A binder for this site must cover nonpolar patches on a helical surface while accommodating the acidic and basic side chains scattered among them. The target is the DNA protection during starvation protein from Oceanospirillales, and the binder is an antibody Fv.

Target sequence: MGYHTSETLPTNVKDASAQELQKLVYCGIDLNMQIKESHWTMAGREFLSIHRLFDEVSEAIEDTVDDYAERVSQLGHKPNGVLQVVADKSPLTPYPKEIKDIDEHVEVIAHRLAFFSDLAYQAINKMDEHGDVISVDLVTSRTRDIDKLIWLVESHLPKKR

Starting design: VH: QVQLVQSGAEVKKPGASVKVSCKASGYIFIFFAINWVRQAPGQGLEWMGEIEALDGETYYDEKFQGRVTMTRDTSISTAYMELSRLRSDDTAVYYCARSFTFLTSVFDYWGQGTTVTVSS VL: DIQMTQSPSFLSASVGDRVTITCRASQSISKDLAWYQQKPEKAPKRLIYKASYLFSGVPSRFSGSGSGTEFTLTISSLQPEDFATYYCQQDYSYPYTFGQGTKLEIK

Folding the sequences together gives this model.
Amino acid sequence: MGYHTSETLPTNVKDASAQELQKLVYCGIDLNMQIKESHWTMAGREFLSIHRLFDEVSEAIEDTVDDYAERVSQLGHKPNGVLQVVADKSPLTPYPKEIKDIDEHVEVIAHRLAFFSDLAYQAINKMDEHGDVISVDLVTSRTRDIDKLIWLVESHLPKKR
Amino acid sequence: QVQLVQSGAEVKKPGASVKVSCKASGYIFIFFAINWVRQAPGQGLEWMGEIEALDGETYYDEKFQGRVTMTRDTSISTAYMELSRLRSDDTAVYYCARSFTFLTSVFDYWGQGTTVTVSS
Amino acid sequence: DIQMTQSPSFLSASVGDRVTITCRASQSISKDLAWYQQKPEKAPKRLIYKASYLFSGVPSRFSGSGSGTEFTLTISSLQPEDFATYYCQQDYSYPYTFGQGTKLEIK
Repeated sequence: MGYHTSETLPTNVKDASAQELQKLVYCGIDLNMQIKESHWTMAGREFLSIHRLFDEVSEAIEDTVDDYAERVSQLGHKPNGVLQVVADKSPLTPYPKEIKDIDEHVEVIAHRLAFFSDLAYQAINKMDEHGDVISVDLVTSRTRDIDKLIWLVESHLPKKR
Repeated sequence: QVQLVQSGAEVKKPGASVKVSCKASGYIFIFFAINWVRQAPGQGLEWMGEIEALDGETYYDEKFQGRVTMTRDTSISTAYMELSRLRSDDTAVYYCARSFTFLTSVFDYWGQGTTVTVSS
Repeated sequence: DIQMTQSPSFLSASVGDRVTITCRASQSISKDLAWYQQKPEKAPKRLIYKASYLFSGVPSRFSGSGSGTEFTLTISSLQPEDFATYYCQQDYSYPYTFGQGTKLEIK
């Protein structure tokens, strides 16, 4: 992935991919803050492993957002991560105000991650249609990691039968 | 985007079997489960069972135990539901739906449905 | 099996109305209840999980509440696109079961 690769794409392709990546930046910033909200409000020593897992998830989402924002820049656009704009543009449902049980935190975060993953696959399809193979590769790689994180997050609770 | 695309409509006679496919795309198939839910004409929804895509483990409603078989082929991200010894009251639209593997079965994405008509 | 009973079976209301649909479980299911919307000839669509948590992309006029055996779905200001049948579903234990549905007609 190189700076010079983005210089060969047509302007309309760069604009379209930057728009898709910017949507993921809005969602990802909100998602990361929701993960931190969950992380900060968790209680109880019996859930220490989930608390630490959410630190790892937050870091993975932060790195993912950084990659997407940097790709927006490489495509010739200014990424926008201003908190007030994110609050207006994010497609995520607000984090629930009162969650009493740690398993509800896990379930809500799993659903948020699944939403982010689906939004990313939508972006992959659109960017693939207009031939931005670098952006497709980037988002595919990060989304594969996120789908694994969903599985890891939910696997910390006992399976219901 | 997550998509579950099901096979086409089927017309069967009583005593026959039907096999419905559900091809998943837009996510990593083995990290989720596939559920099967049917809906008879003018009626509500009825859960039939679940298959975990990773290991193929199945859970069936007792009502269908012995008549239903759920399988999957991870190489093509496809789940299958086969219902044998069909009766006229098996006439329904059959849906596949995705759920988490470990969390409860809340169905976040649904296939378009497959109409199965059982008539003499 | 846990039986889920919805009321009312049919509801007619005007745009802008507040509507409430009730779902009752035959035994305690904690908060393990989901709500779905189904429009004619379409697959069901997710609305709410864990009794009260909205899926992302669901309009904020939808809300859910309840625990144990009694649950409600509320639409605070009914819109024309809310014409549909609504189902509750318990995910507390196998076999997962649905309510019989509530058909919402808009005048």

Every structure and outcome here is computed rather than measured. Numbering is sequential along each chain. Each variant is made from, and compared with, the best design so far, called the template.

## Variant 1

Q: What follows from heavy-chain Phe100 to Val and Leu103 to Lys, with light-chain Ser56 to Thr?

A: Computed binding goes down sharply. In the template, heavy-chain Phe100 in CDR-H3 rests against target Ala110, His111, Ala114, Ile150 and Glu154. Heavy-chain Leu103 meets target Glu107, Glu154 and Leu157, while light-chain Ser56 hydrogen-bonds to target Thr93. Lost nonpolar packing is plausible, but the variant has no reliable pose and no single change can be blamed.

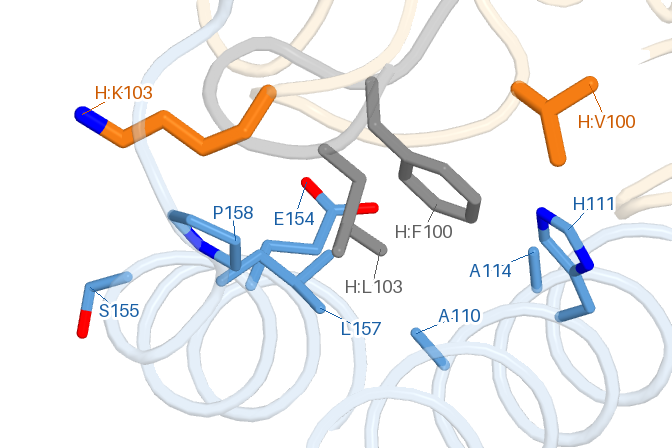
Heavy-chain Leu103 to Lys and Phe100 to Val near target His111 and Glu154, with old side chains gray, new ones orange and target residues blue. These views use one predicted model apiece and draw its polar contacts as dashes; a bond that most other predictions lack is treated as absent in the text.

## Variant 2

Q: What about heavy-chain Phe31 to Gln, Glu57 to Gln and Phe100 to Asn?

A: Predicted binding is far weaker. Heavy-chain Phe31 in CDR-H1 lies against target Asp147, Lys148 and Trp151, whereas heavy-chain Glu57 has no stable contact. Trading rings for polar amides probably sacrifices packing, though the new contacts are uncertain.

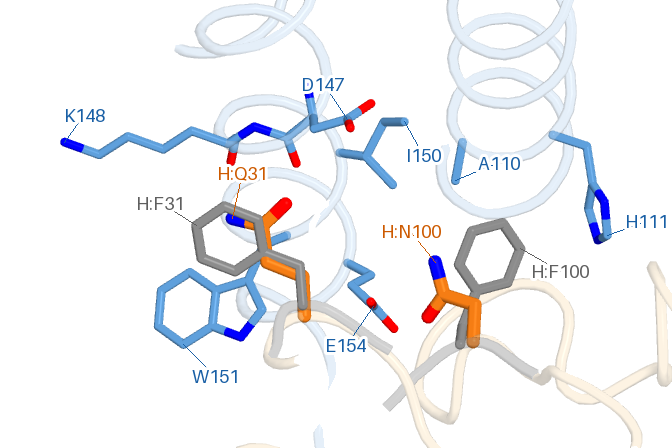
Heavy-chain Phe100 to Asn and Phe31 to Gln, overlaid on the template pose near target Ile150 and Trp151.

## Variant 3

Q: How does heavy-chain Thr101 to Ile fare?

A: It is predicted to bind more weakly. This CDR-H3 position keeps its backbone hydrogen bond to target Glu154, and heavy-chain Thr104 gains a hydrogen bond to target Glu107. However, the flanking phenylalanines lose target Ala114 and Trp151, and light-chain Tyr49 loses its bond to target Arg112. The bulkier side chain may unsettle the loop.

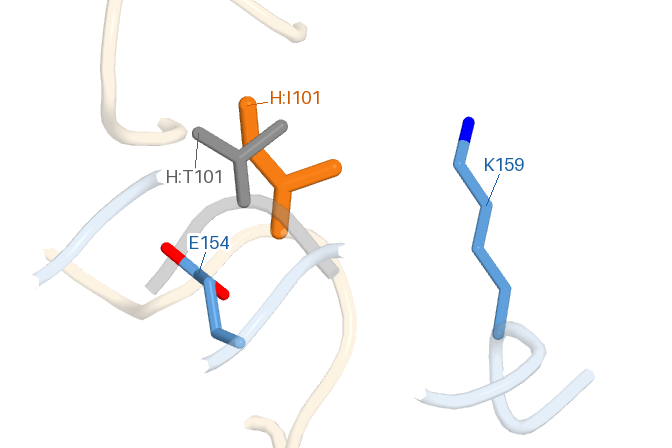
Heavy-chain Thr101 to Ile beside target Glu154 and Lys159.

## Variant 4

Q: What does light-chain Tyr49 to Ile do?

A: Computed binding goes far down. This framework tyrosine touches target Glu107 and His111 and hydrogen-bonds to Arg112. Isoleucine has neither ring nor hydroxyl, which may explain why no dependable pose emerges.

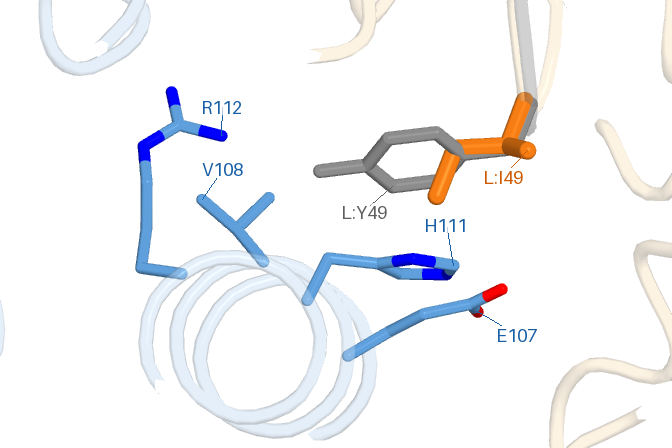
Light-chain Tyr49 to Ile, overlaid on the template pose near target His111 and Arg112.

## Variant 5

Q: And heavy-chain Phe102 to Glu?

A: The variant is predicted to bind much more weakly. The original CDR-H3 ring lies against target Trp151, Glu154, Ser155 and Lys159. Glutamate cannot be placed with confidence, but it probably gives up packing and repels target Glu154.

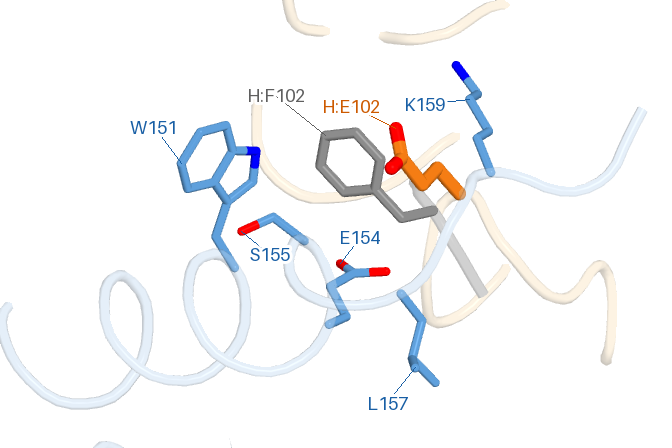
Heavy-chain Phe102 to Glu, overlaid on the template pose near target Trp151 and Glu154.

## Variant 6

Q: What happens with heavy-chain Phe100 to Glu, plus light-chain Asp32 to Ser and Tyr49 to Arg?

A: Predicted binding is much weaker. Light-chain Asp32 has no regular partner, but both replaced rings touch target His111. Burying charges in their place is likely costly, although the pose is unresolved and the effects cannot be separated.

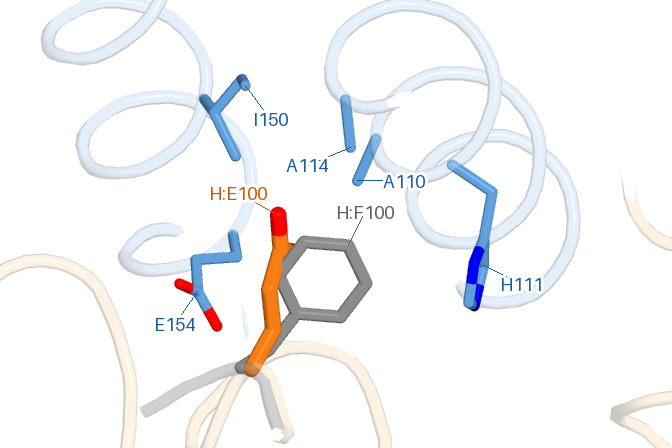
Heavy-chain Phe100 to Glu, overlaid on the template pose near target Ala114 and Ile150.

## Variant 7

Q: How does light-chain Tyr49 to Met compare?

A: Computed binding goes down steeply, leaving no trustworthy pose. Methionine is flexible and nonpolar, but cannot reproduce a flat ring against target His111 or a hydroxyl bond to Arg112. Together with the isoleucine result, this suggests that hydrophobicity alone is insufficient here.

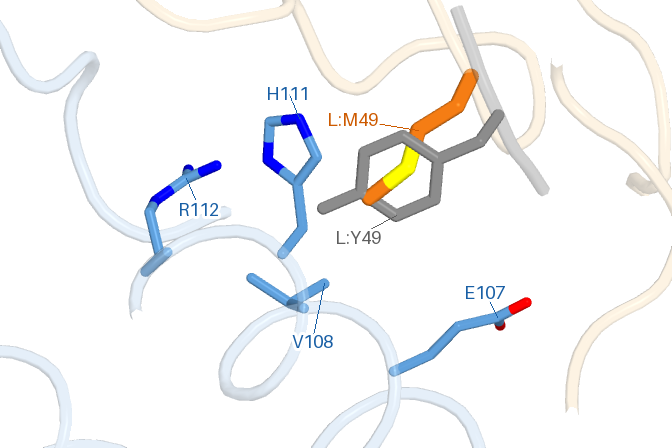
Light-chain Tyr49 to Met near target Glu107, His111 and Arg112.

## Variant 8

Q: What comes of light-chain Ser56 to Ala?

A: Predicted binding is far weaker. This CDR-L2 serine sits against target Leu92 and Phe115 and hydrogen-bonds to Thr93 through both backbone and side chain. The new arrangement is uncertain, but alanine removes only the hydroxyl, so that group probably helps anchor the loop.

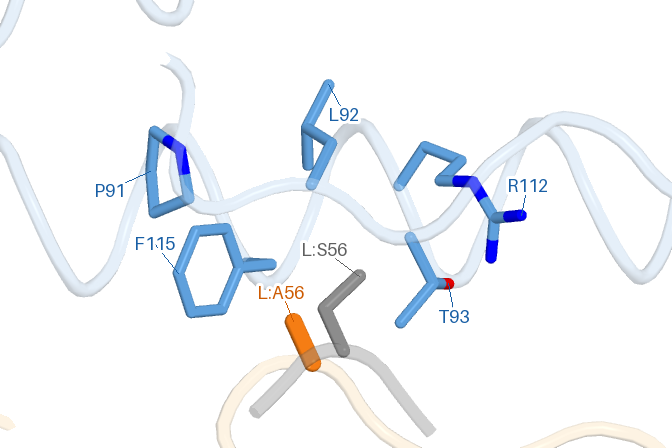
Light-chain Ser56 to Ala near target Leu92, Thr93 and Phe115.

## Variant 9

Q: What is the effect of heavy-chain Phe102 to Ser?

A: Computed binding goes down greatly, and the complex has no settled pose. Serine adds no charge, so repulsion cannot explain every loss here. It is probably too short to span the target surface from Glu154 to Lys159 as the ring does.

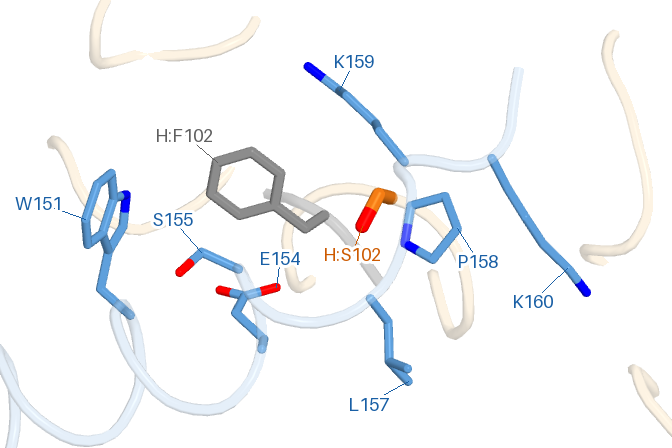
Heavy-chain Phe102 to Ser, overlaid on the template pose near target Glu154 and Lys159.

## Variant 10

Q: What if heavy-chain Gly26 to Met, Phe32 to Thr and Thr101 to Lys come together?

A: This combination is predicted to bind far more weakly. In the template, the glycine only grazes target Tyr121, the phenylalanine has no lasting contact, and the threonine's backbone bonds to target Glu154. With no reliable new pose, these contacts do not explain the loss.

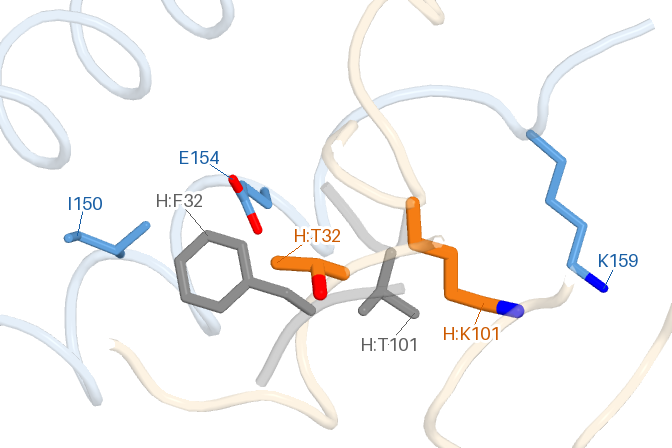
Heavy-chain Thr101 to Lys and Phe32 to Thr near target Ile150, Glu154 and Lys159.

## Variant 11

Q: Where does heavy-chain Tyr59 to Phe lead?

A: Predicted binding is about the same, and the template stays. This CDR-H2 position goes from no stable contact to brushing target Lys159, so its hydroxyl seems dispensable. Heavy-chain Leu54 and Thr104 pick up target Trp151 and Glu107, respectively, without evident benefit.

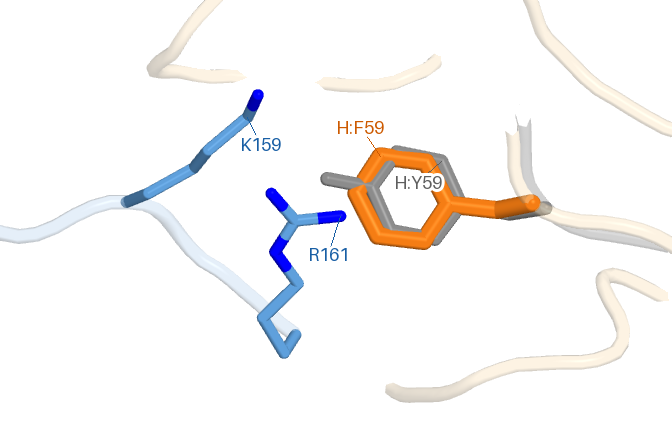
Heavy-chain Tyr59 to Phe near target Lys159 and Arg161.

## Variant 12

Q: What does heavy-chain Phe100 to Thr do?

A: Computed binding goes down sharply, with no convincing pose. Small, polar threonine probably cannot fill the space between target Ala110, Ala114 and Ile150. Unlike the earlier combinations, this variant isolates the position and shows its importance.

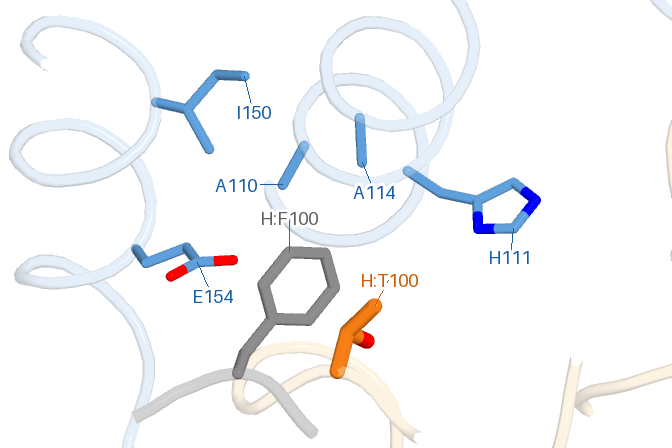
Heavy-chain Phe100 to Thr near target Ala110, Ala114 and Ile150.

## Variant 13

Q: What about heavy-chain Ile28 to Glu and Phe102 to Arg, with light-chain Leu33 to Val?

A: The variant is predicted to bind much more tightly, and all three changes enter the template. Where heavy-chain Ile28 simply touches target Arg144 and Asp147, glutamate forms a salt bridge with Arg144.

Heavy-chain Arg102 gives up target Trp151 but keeps the backbone bond to Glu154 and adds hydrogen bonds to the backbone of Ser155 and Leu157, despite the like charge of target Lys159 nearby. Arginine's long stem and hydrogen-donating tip plausibly suit exposed carbonyls at a helix end, which glutamate and serine would serve poorly.

Light-chain position 33 has no steady contact before or after. The pose also shifts, moving heavy-chain Val2 from target Asp118 to Tyr121 and bringing heavy-chain Phe32 onto target Asp147. No change can take the credit alone.

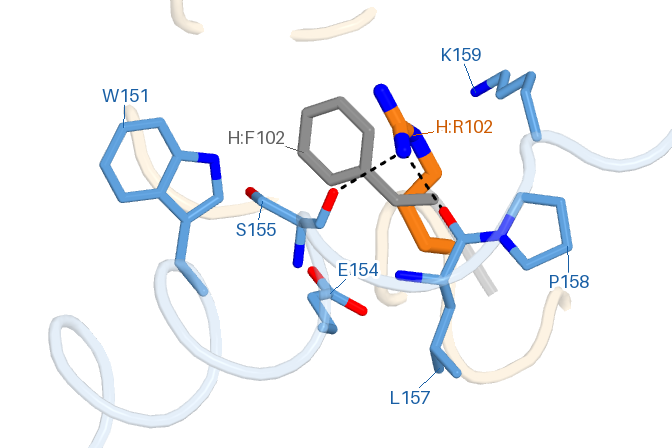
Heavy-chain Phe102 to Arg near target Glu154, Ser155, Leu157 and Lys159.

## Variant 14

Q: How does heavy-chain Asp108 to Ala fare?

A: Computed binding goes up, and the change is carried forward. Neither residue at this CDR-H3 position steadily touches the target, so the effect seems indirect, perhaps through loop shape or reduced negative charge. Heavy-chain Leu103 gains target Glu107, light-chain Tyr53 gains target Thr93, and the backbone bond of light-chain Ser56 moves from target Asp118 to Gln122.

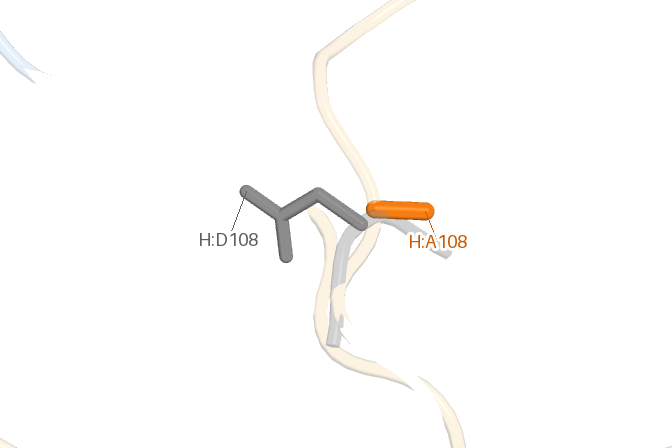
Heavy-chain Asp108 to Ala, with no target residue close enough to draw.

## Variant 15

Q: What follows from heavy-chain Phe32 to Thr by itself?

A: Predicted binding is essentially unchanged, so the template keeps phenylalanine. The contact with target Asp147 disappears, and heavy-chain Thr101 takes over packing against target Ile150 and Glu154 from heavy-chain Phe100. Gains and losses appear to balance.

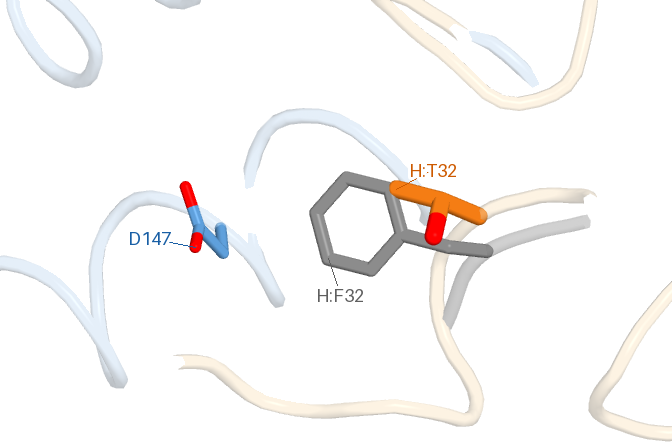
Heavy-chain Phe32 to Thr beside target Asp147.

## Variant 16

Q: What happens with heavy-chain Arg102 to Thr and Leu103 to Thr, plus light-chain Phe55 to Tyr?

A: Predicted binding is far weaker. In the template, the arginine bonds to the backbone of target Ser155 and Leu157, the leucine covers target Glu107, Ala110 and His111, and the phenylalanine skims target Phe115. Threonines probably lack the necessary reach, but the pose is uncertain and no change is isolated.

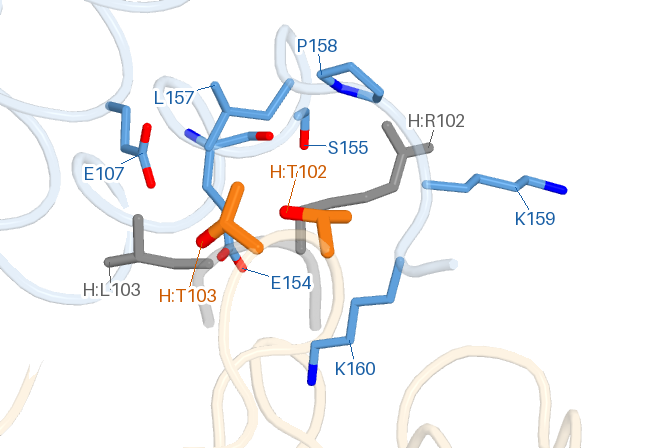
Heavy-chain Arg102 to Thr and Leu103 to Thr, overlaid on the template pose near target Glu107, Glu154 and Leu157.

## The resulting design

Variant 14 is the best overall, with far stronger predicted binding than the start. It carries heavy-chain Ile28 to Glu, Phe102 to Arg and Asp108 to Ala, plus light-chain Leu33 to Val.

Final design: VH: QVQLVQSGAEVKKPGASVKVSCKASGYEFIFFAINWVRQAPGQGLEWMGEIEALDGETYYDEKFQGRVTMTRDTSISTAYMELSRLRSDDTAVYYCARSFTRLTSVFAYWGQGTTVTVSS VL: DIQMTQSPSFLSASVGDRVTITCRASQSISKDVAWYQQKPEKAPKRLIYKASYLFSGVPSRFSGSGSGTEFTLTISSLQPEDFATYYCQQDYSYPYTFGQGTKLEIK

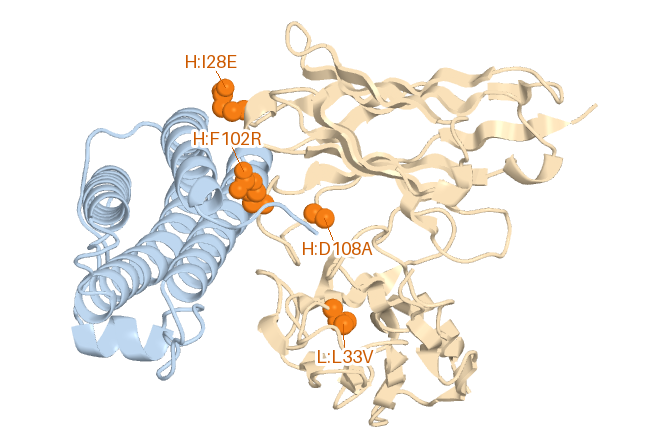
The final complex, with the target pale blue, the binder pale orange and changed side chains as orange spheres.

The predictions favor a CDR-H3 whose backbone hydrogen-bonds to target Glu154, with a large nonpolar ring at heavy-chain 100 and threonine at 101. They also favor a long hydrogen-bond donor at heavy-chain 102, leucine at 103 and an acid at 28 facing target Arg144, although that evidence comes from combined changes. Alanine is preferred to aspartate at heavy-chain 108. Light-chain Tyr49 supplies a ring against target His111, and light-chain Ser56 offers a small hydroxyl-bearing side chain that ends up bonding to target Asp118 and Gln122.

The predictions argue against small or polar residues at heavy-chain 100, short or acidic ones at heavy-chain 102, nonaromatic replacements for light-chain Tyr49, and removal of the hydroxyl from light-chain Ser56.